Engineer: The target is a GNAT family N-acetyltransferase from Aquimarina, possibly one domain of it: MLQLYKKTAEVDDGIIRNTNEVNLQYISQFLENSIDNGHVLIALIHHKIVGEIHAYTPSIYTFQHILTDITIVVDPNHLKKGIGRKLFELFLEDVKTDVTHIFRIELYTREHNDRNVKFYKSLSFINEGRQKDKIFISNSNLKPHYIWLGSILIINRTHLDFFHLTKKLRFFCRKL

The starting nanobody, numbered sequentially along its chain, is: EVQLVESGGGLVQAGGSLRLSCVASGIAISTLLMAWYRQPPGNERDWVATIFRDNTQYADSVKGRFTVSRDNAKNTLYLQMNSLEPEDTATYYCWDILRNIWGQGTLVTVSS

Analyst: All structures and binding effects here are computed, not measured in a laboratory.

Engineer: The first trial puts lysine in place of the binder's Phe52 and glutamine in place of Trp95. In CDR2, Phe52 lies against target Leu31, Glu32 and Ile35; in CDR3, Trp95 covers target Leu44 and Ile49. What happens?

Analyst: It ranks far worse than the start, our reference, and has no reliable pose. Polar side chains probably cover these largely hydrophobic patches poorly.

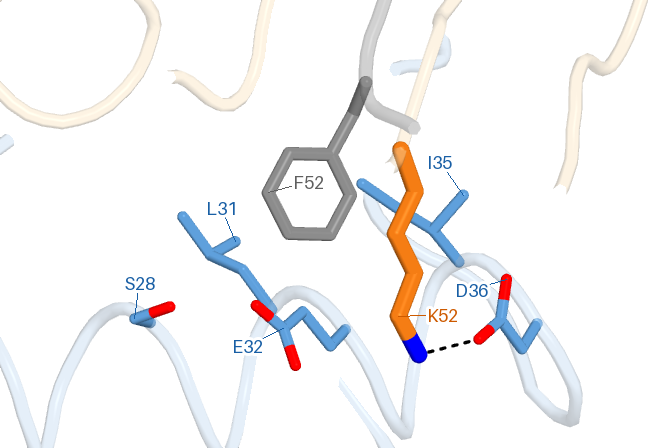
Lysine in place of Phe52 near target Leu31, Glu32 and Ile35, with the old side chain gray, the new orange and target residues blue. Only one of the repeated predictions is pictured each time, with dashes for its possible hydrogen bonds; only those that persist from model to model count as bonds in the text.

Engineer: What about glutamate in place of Arg53 and leucine in place of Ile97? Arg53 forms salt bridges with target Glu32 and Asp36, while Ile97 touches target Ile49 and hydrogen-bonds, backbone to backbone, with Met1.

Analyst: Predicted affinity decreases sharply, and the binder's placement is uncertain. Glutamate would face two acids, though leucine's different branching may also matter.

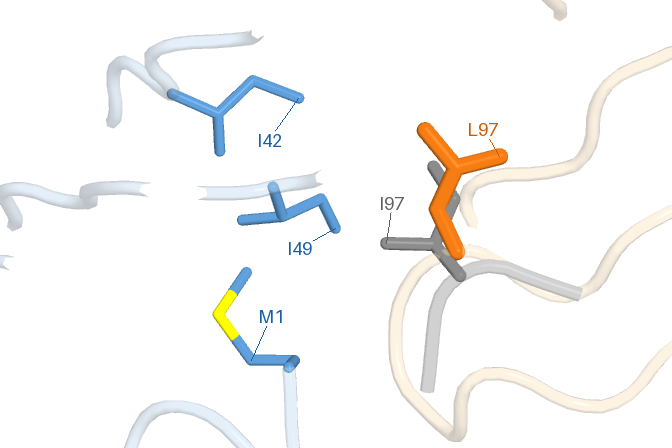
Leucine in place of Ile97, with target Met1, Ile42 and Ile49.

Engineer: And phenylalanine in place of Arg53, with arginine in place of Leu98? That CDR3 leucine contacts target Leu24 and Ile27 and bonds to Leu2's backbone.

Analyst: This ranks much lower, without a dependable pose. Losing salt bridges and putting charge on a greasy patch could both hurt.

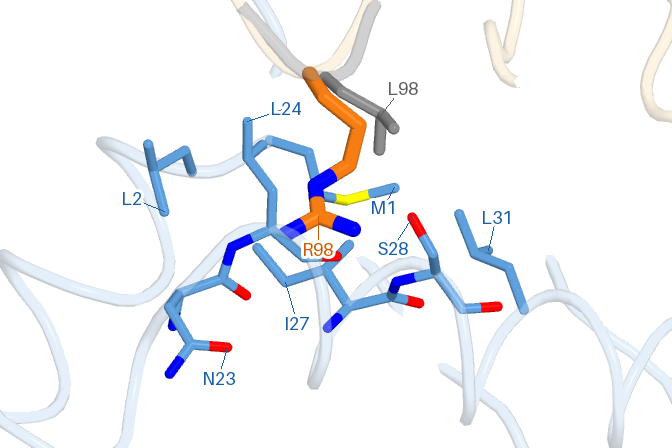
Arginine in place of Leu98, overlaid on the earlier pose, near target Leu24 and Ile27.

Engineer: At those same sites, how about lysine in place of Arg53 and tryptophan in place of Leu98?

Analyst: They are predicted to destabilize the complex greatly, and no clear pose emerges. Charge and hydrophobicity are preserved, so shape may be the problem.

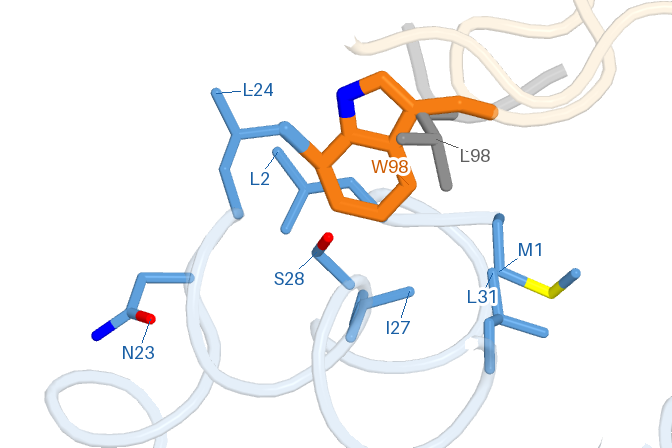
Tryptophan in place of Leu98, with target Leu2, Leu24 and Ile27.

Engineer: Next come asparagine in place of Phe52, phenylalanine in place of Ile97 and serine in place of Arg99, which only grazes target Leu24.

Analyst: The trial ranks far worse, with no trustworthy pose. Lost aromatic cover at 52 or added bulk at 97 are plausible causes.

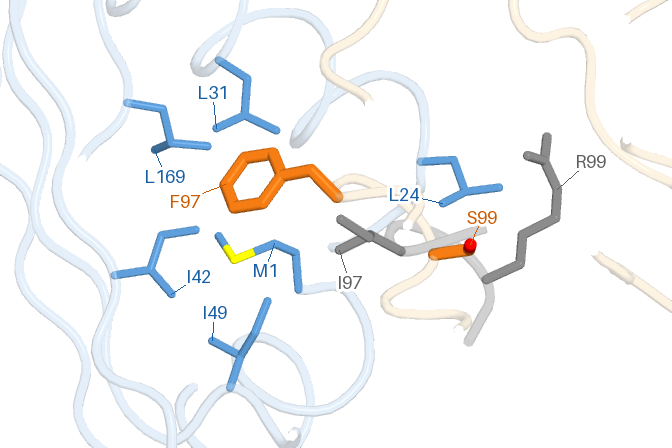
Phenylalanine in place of Ile97 and serine in place of Arg99, near target Met1, Leu24 and Ile49.

Engineer: What if lysine in place of Phe52 accompanies glutamate in place of Arg53, both facing the target helix around Glu32?

Analyst: Predicted affinity decreases. The pose shifts, bringing binder Arg45 into a hydrogen bond with target His47. However, Lys52 retains only the Glu32 contact, and Glu53 sits near that same acid, probably repelling it.

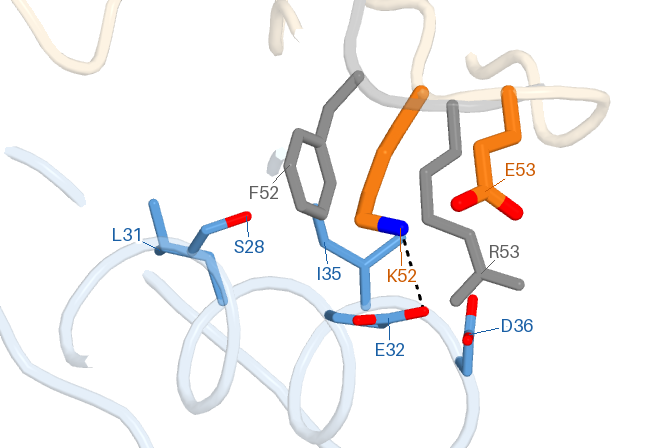
Lysine in place of Phe52 and glutamate in place of Arg53, with target Leu31, Glu32 and Ile35.

Engineer: And arginine in place of Phe52, again with glutamate in place of Arg53?

Analyst: That also ranks lower. In a shifted pose, Arg52 touches target Ile35 and pairs with Asp36, but Glu53 still neighbors target Glu32. The new salt bridge apparently cannot repay the losses.

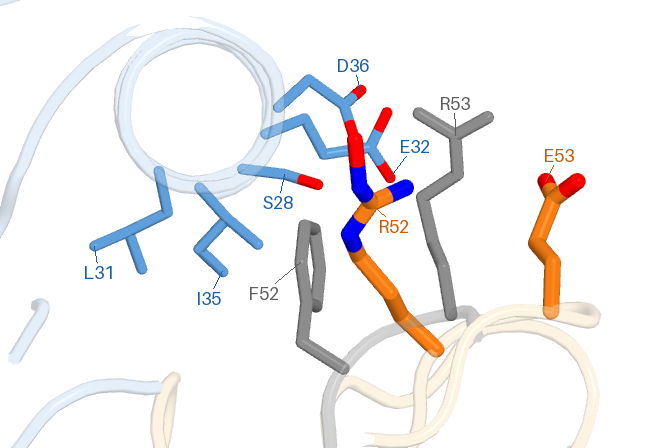
Arginine in place of Phe52 and glutamate in place of Arg53, with target Glu32, Ile35 and Asp36.

Engineer: How about valine in place of Leu33 and alanine in place of Trp95? From CDR1, Leu33 brushes target Met1, Leu31 and Ile42.

Analyst: The pair is predicted to diminish binding severely, leaving the pose unresolved. Shrinking both probably leaves the target's hydrophobic strand residues uncovered.

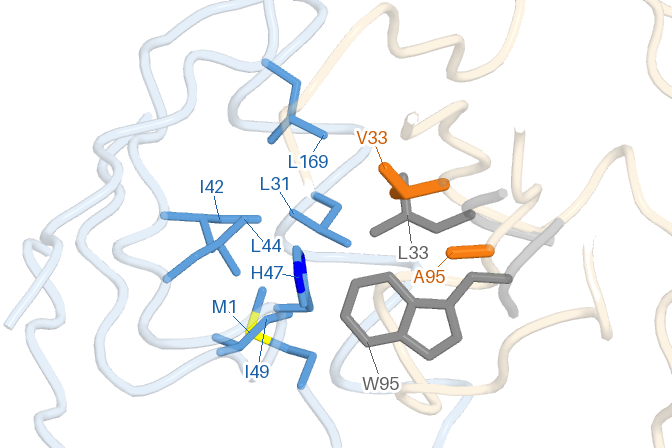
Valine in place of Leu33 and alanine in place of Trp95, near target Ile42, Leu44 and Ile49.

Engineer: Now glutamine in place of Trp95 comes with glycine in place of Asn55, a CDR2 residue resting on target Ile35.

Analyst: It ranks far lower and finds no convincing pose. Every Trp95 replacement fares this way, suggesting the ring matters, though none occurs alone.

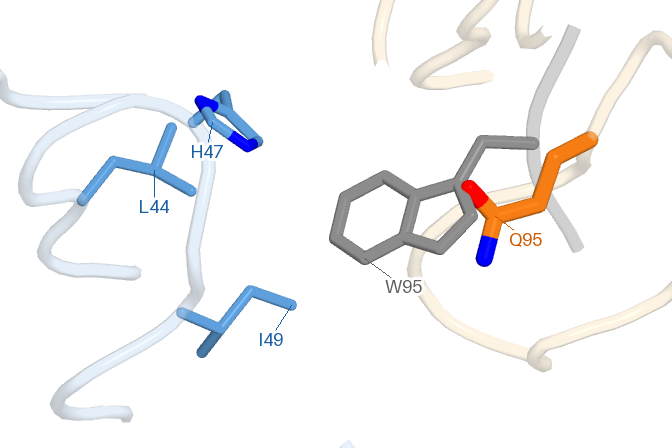
Glutamine in place of Trp95, with target Leu44, His47 and Ile49.

Engineer: What of tyrosine in place of Arg53, serine in place of Asn55 and asparagine in place of Arg99, beside target Glu32, Ile35 and Leu24 respectively?

Analyst: This ranks worse. Asn99 settles against Leu24, but Tyr53 and Ser55 only skim the target. Losing the salt bridges is a likely cost.

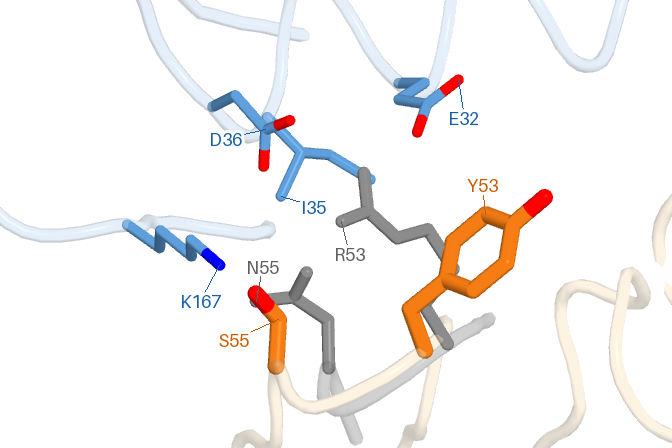
Serine in place of Asn55 and tyrosine in place of Arg53, with target Glu32, Ile35 and Asp36.

Engineer: Consider arginine in place of Asn55, aspartate in place of Gln57 and glutamate in place of Asn100. The latter two positions have no steady target contact.

Analyst: Predicted affinity increases, and this becomes the reference. Arg55 forms a salt bridge with target Asp36, and Asp57 grazes target Lys168 and Leu169. In CDR3, Glu100 touches target Ile49 and hydrogen-bonds to Met1's backbone. Both acidic Asp36 and the target's N-terminus seem to gain suitable partners, though the credit cannot be divided.

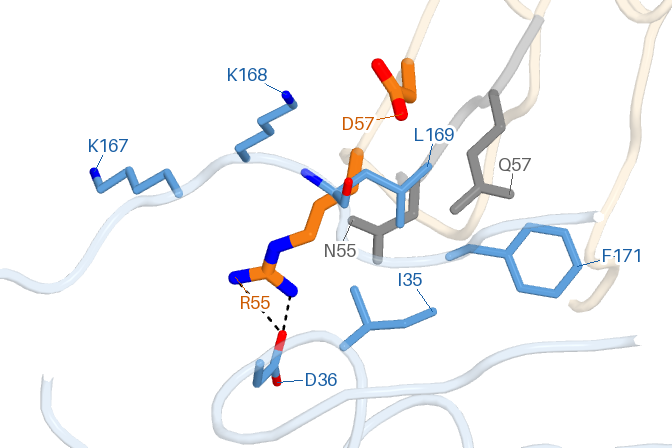
Arginine in place of Asn55 and aspartate in place of Gln57, with target Asp36, Lys168 and Leu169.

Engineer: From there, what about serine in place of Leu32 and isoleucine in place of Leu98? Leu32, in CDR1, makes no steady contact; Leu98 now meets target Ile27 and Leu31, plus Leu2's backbone.

Analyst: It ranks higher, so both mutations join the reference. Ile98 keeps those contacts and adds a backbone bond to target Met1, while framework Glu44 gains a salt bridge with target Lys175. Isoleucine may seat the loop better. Ser32 stays out of contact, so its contribution is unclear.

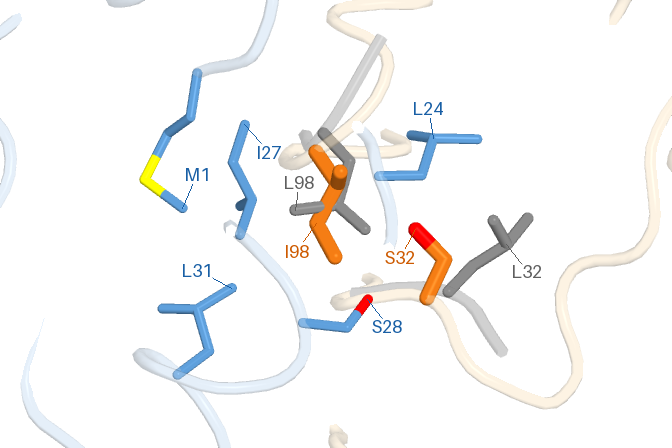
Isoleucine in place of Leu98 and serine in place of Leu32, with target Met1, Ile27 and Leu31.

Engineer: Then tryptophan in place of Ile97, now against target Phe171, and glycine in place of Ile98?

Analyst: That ranks far worse. Trp97 reaches target Ile27, Phe30 and Leu31, but Gly98 keeps only backbone bonds, and binder Tyr37 and Trp95 lose target Leu44. The large ring seemingly cannot replace the original fit.

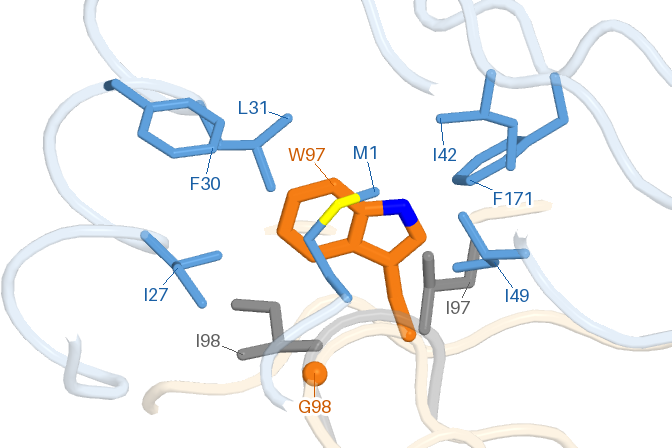
Tryptophan in place of Ile97 and glycine in place of Ile98, with target Ile27, Leu31 and Phe171.

Engineer: How about leucine in place of Thr50, asparagine in place of Asp57 and lysine in place of Glu100? Thr50, in CDR2, touches target Leu169 and Phe171, Asp57 touches Leu169, and Glu100 bonds to the target backbone from Met1 through Leu4.

Analyst: Predicted affinity decreases steeply, with no credible pose. Lysine cannot accept hydrogen bonds from backbone amides as glutamate can, and leucine may crowd position 50.

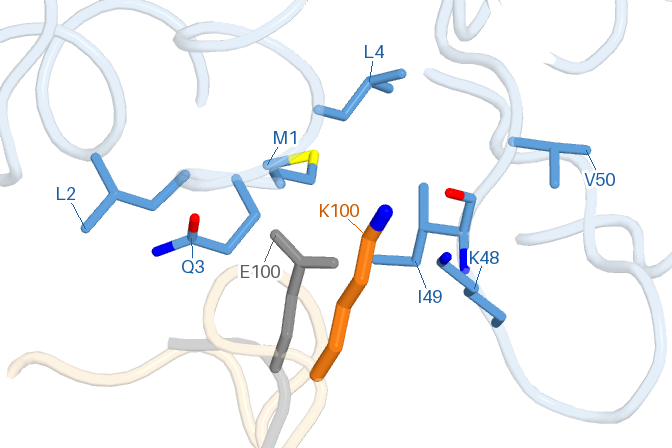
Lysine in place of Glu100, overlaid on the earlier pose, near target Met1, Leu2, Gln3 and Leu4.

Engineer: And leucine in place of Ile98 with phenylalanine in place of Glu100, both bonded to the target's N-terminal backbone?

Analyst: They are predicted to destabilize the complex substantially. Phe100 lies against target His47, Lys48 and Ile49, giving up glutamate's hydrogen bonds, and Leu98 loses the Met1 backbone bond. Weaker N-terminal anchoring is the likely reason.

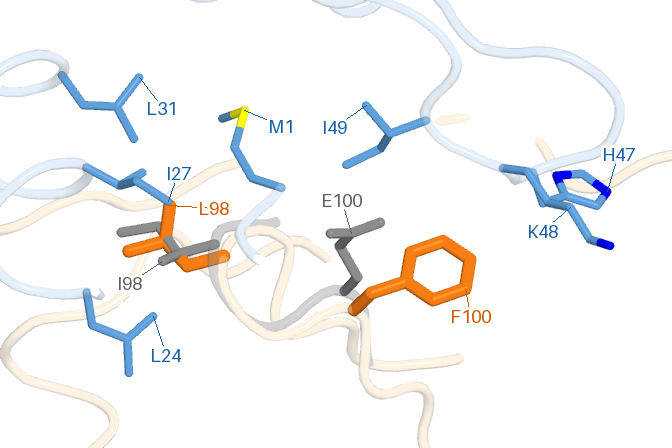
Leucine in place of Ile98 and phenylalanine in place of Glu100, with target Met1, His47 and Ile49.

Engineer: What about serine in place of Thr50 and valine in place of Ile97, which both touch target Phe171?

Analyst: This ranks better and becomes the reference. Each side chain is one carbon smaller yet keeps the same partners, so the contacts don't explain the gain.

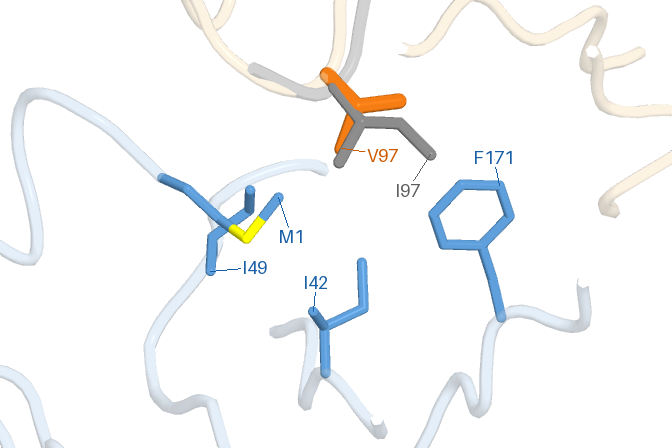
Valine in place of Ile97, with target Met1, Ile49 and Phe171.

Engineer: Now take tyrosine in place of Ile98 and phenylalanine in place of Glu100. Ile98 contacts target Leu24, Ile27 and Leu31, while Glu100 bonds to the first three target residues.

Analyst: It ranks far lower, and the pose becomes uncertain. Tyrosine may be too bulky, and phenylalanine's ring cannot make glutamate's hydrogen bonds.

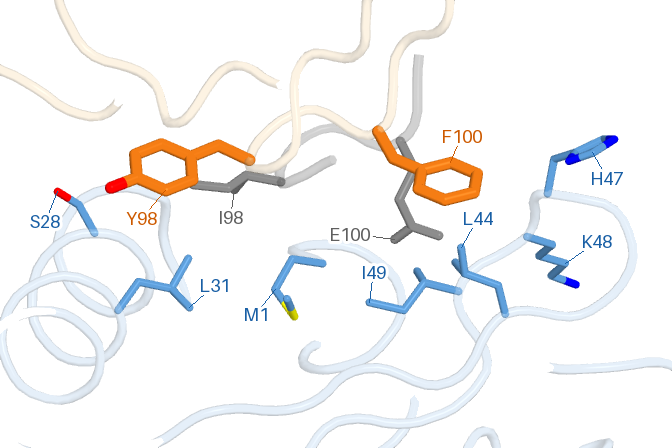
Tyrosine in place of Ile98 and phenylalanine in place of Glu100, near target Met1, Leu31 and Ile49.

Engineer: Which design is best overall?

Analyst: The one carrying Ser32, Ser50, Arg55, Asp57, Val97, Ile98 and Glu100, which ranks far better than the start and has a confidently predicted interface: EVQLVESGGGLVQAGGSLRLSCVASGIAISTSLMAWYRQPPGNERDWVASIFRDRTDYADSVKGRFTVSRDNAKNTLYLQMNSLEPEDTATYYCWDVIREIWGQGTLVTVSS

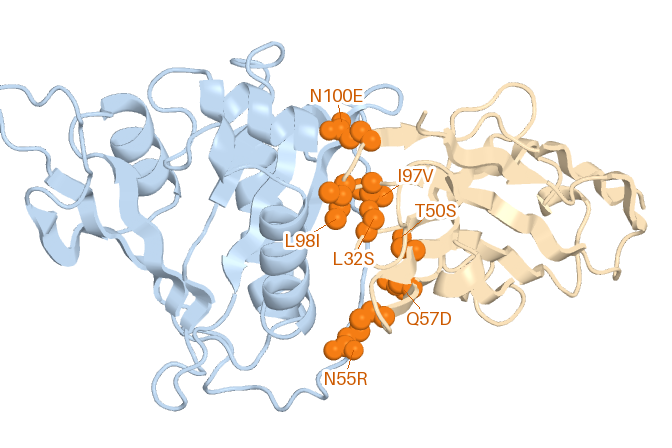
The final complex, target pale blue and binder pale orange, with side chains differing from the start as orange spheres.

Engineer: What does this target want from a binder?

Analyst: The predictions favor aromatic cover, with binder Phe52 on target Leu31 and Ile35, and binder Trp95 on target Ile42, Leu44 and Ile49. They favor arginines at 53 and 55 facing target Glu32 and Asp36, and a small residue at 50 beside target Leu169 and Phe171. In CDR3, compact branched side chains at 97 and 98 and glutamate at 100 accompany hydrogen bonds to the target's N-terminal backbone.

Since mutations always come in groups, individual effects are inferred. Still, the predictions argue against polar replacements at 52 or 95, an acid at 53, aromatic bulk at 97 or 98, and lysine or phenylalanine at 100.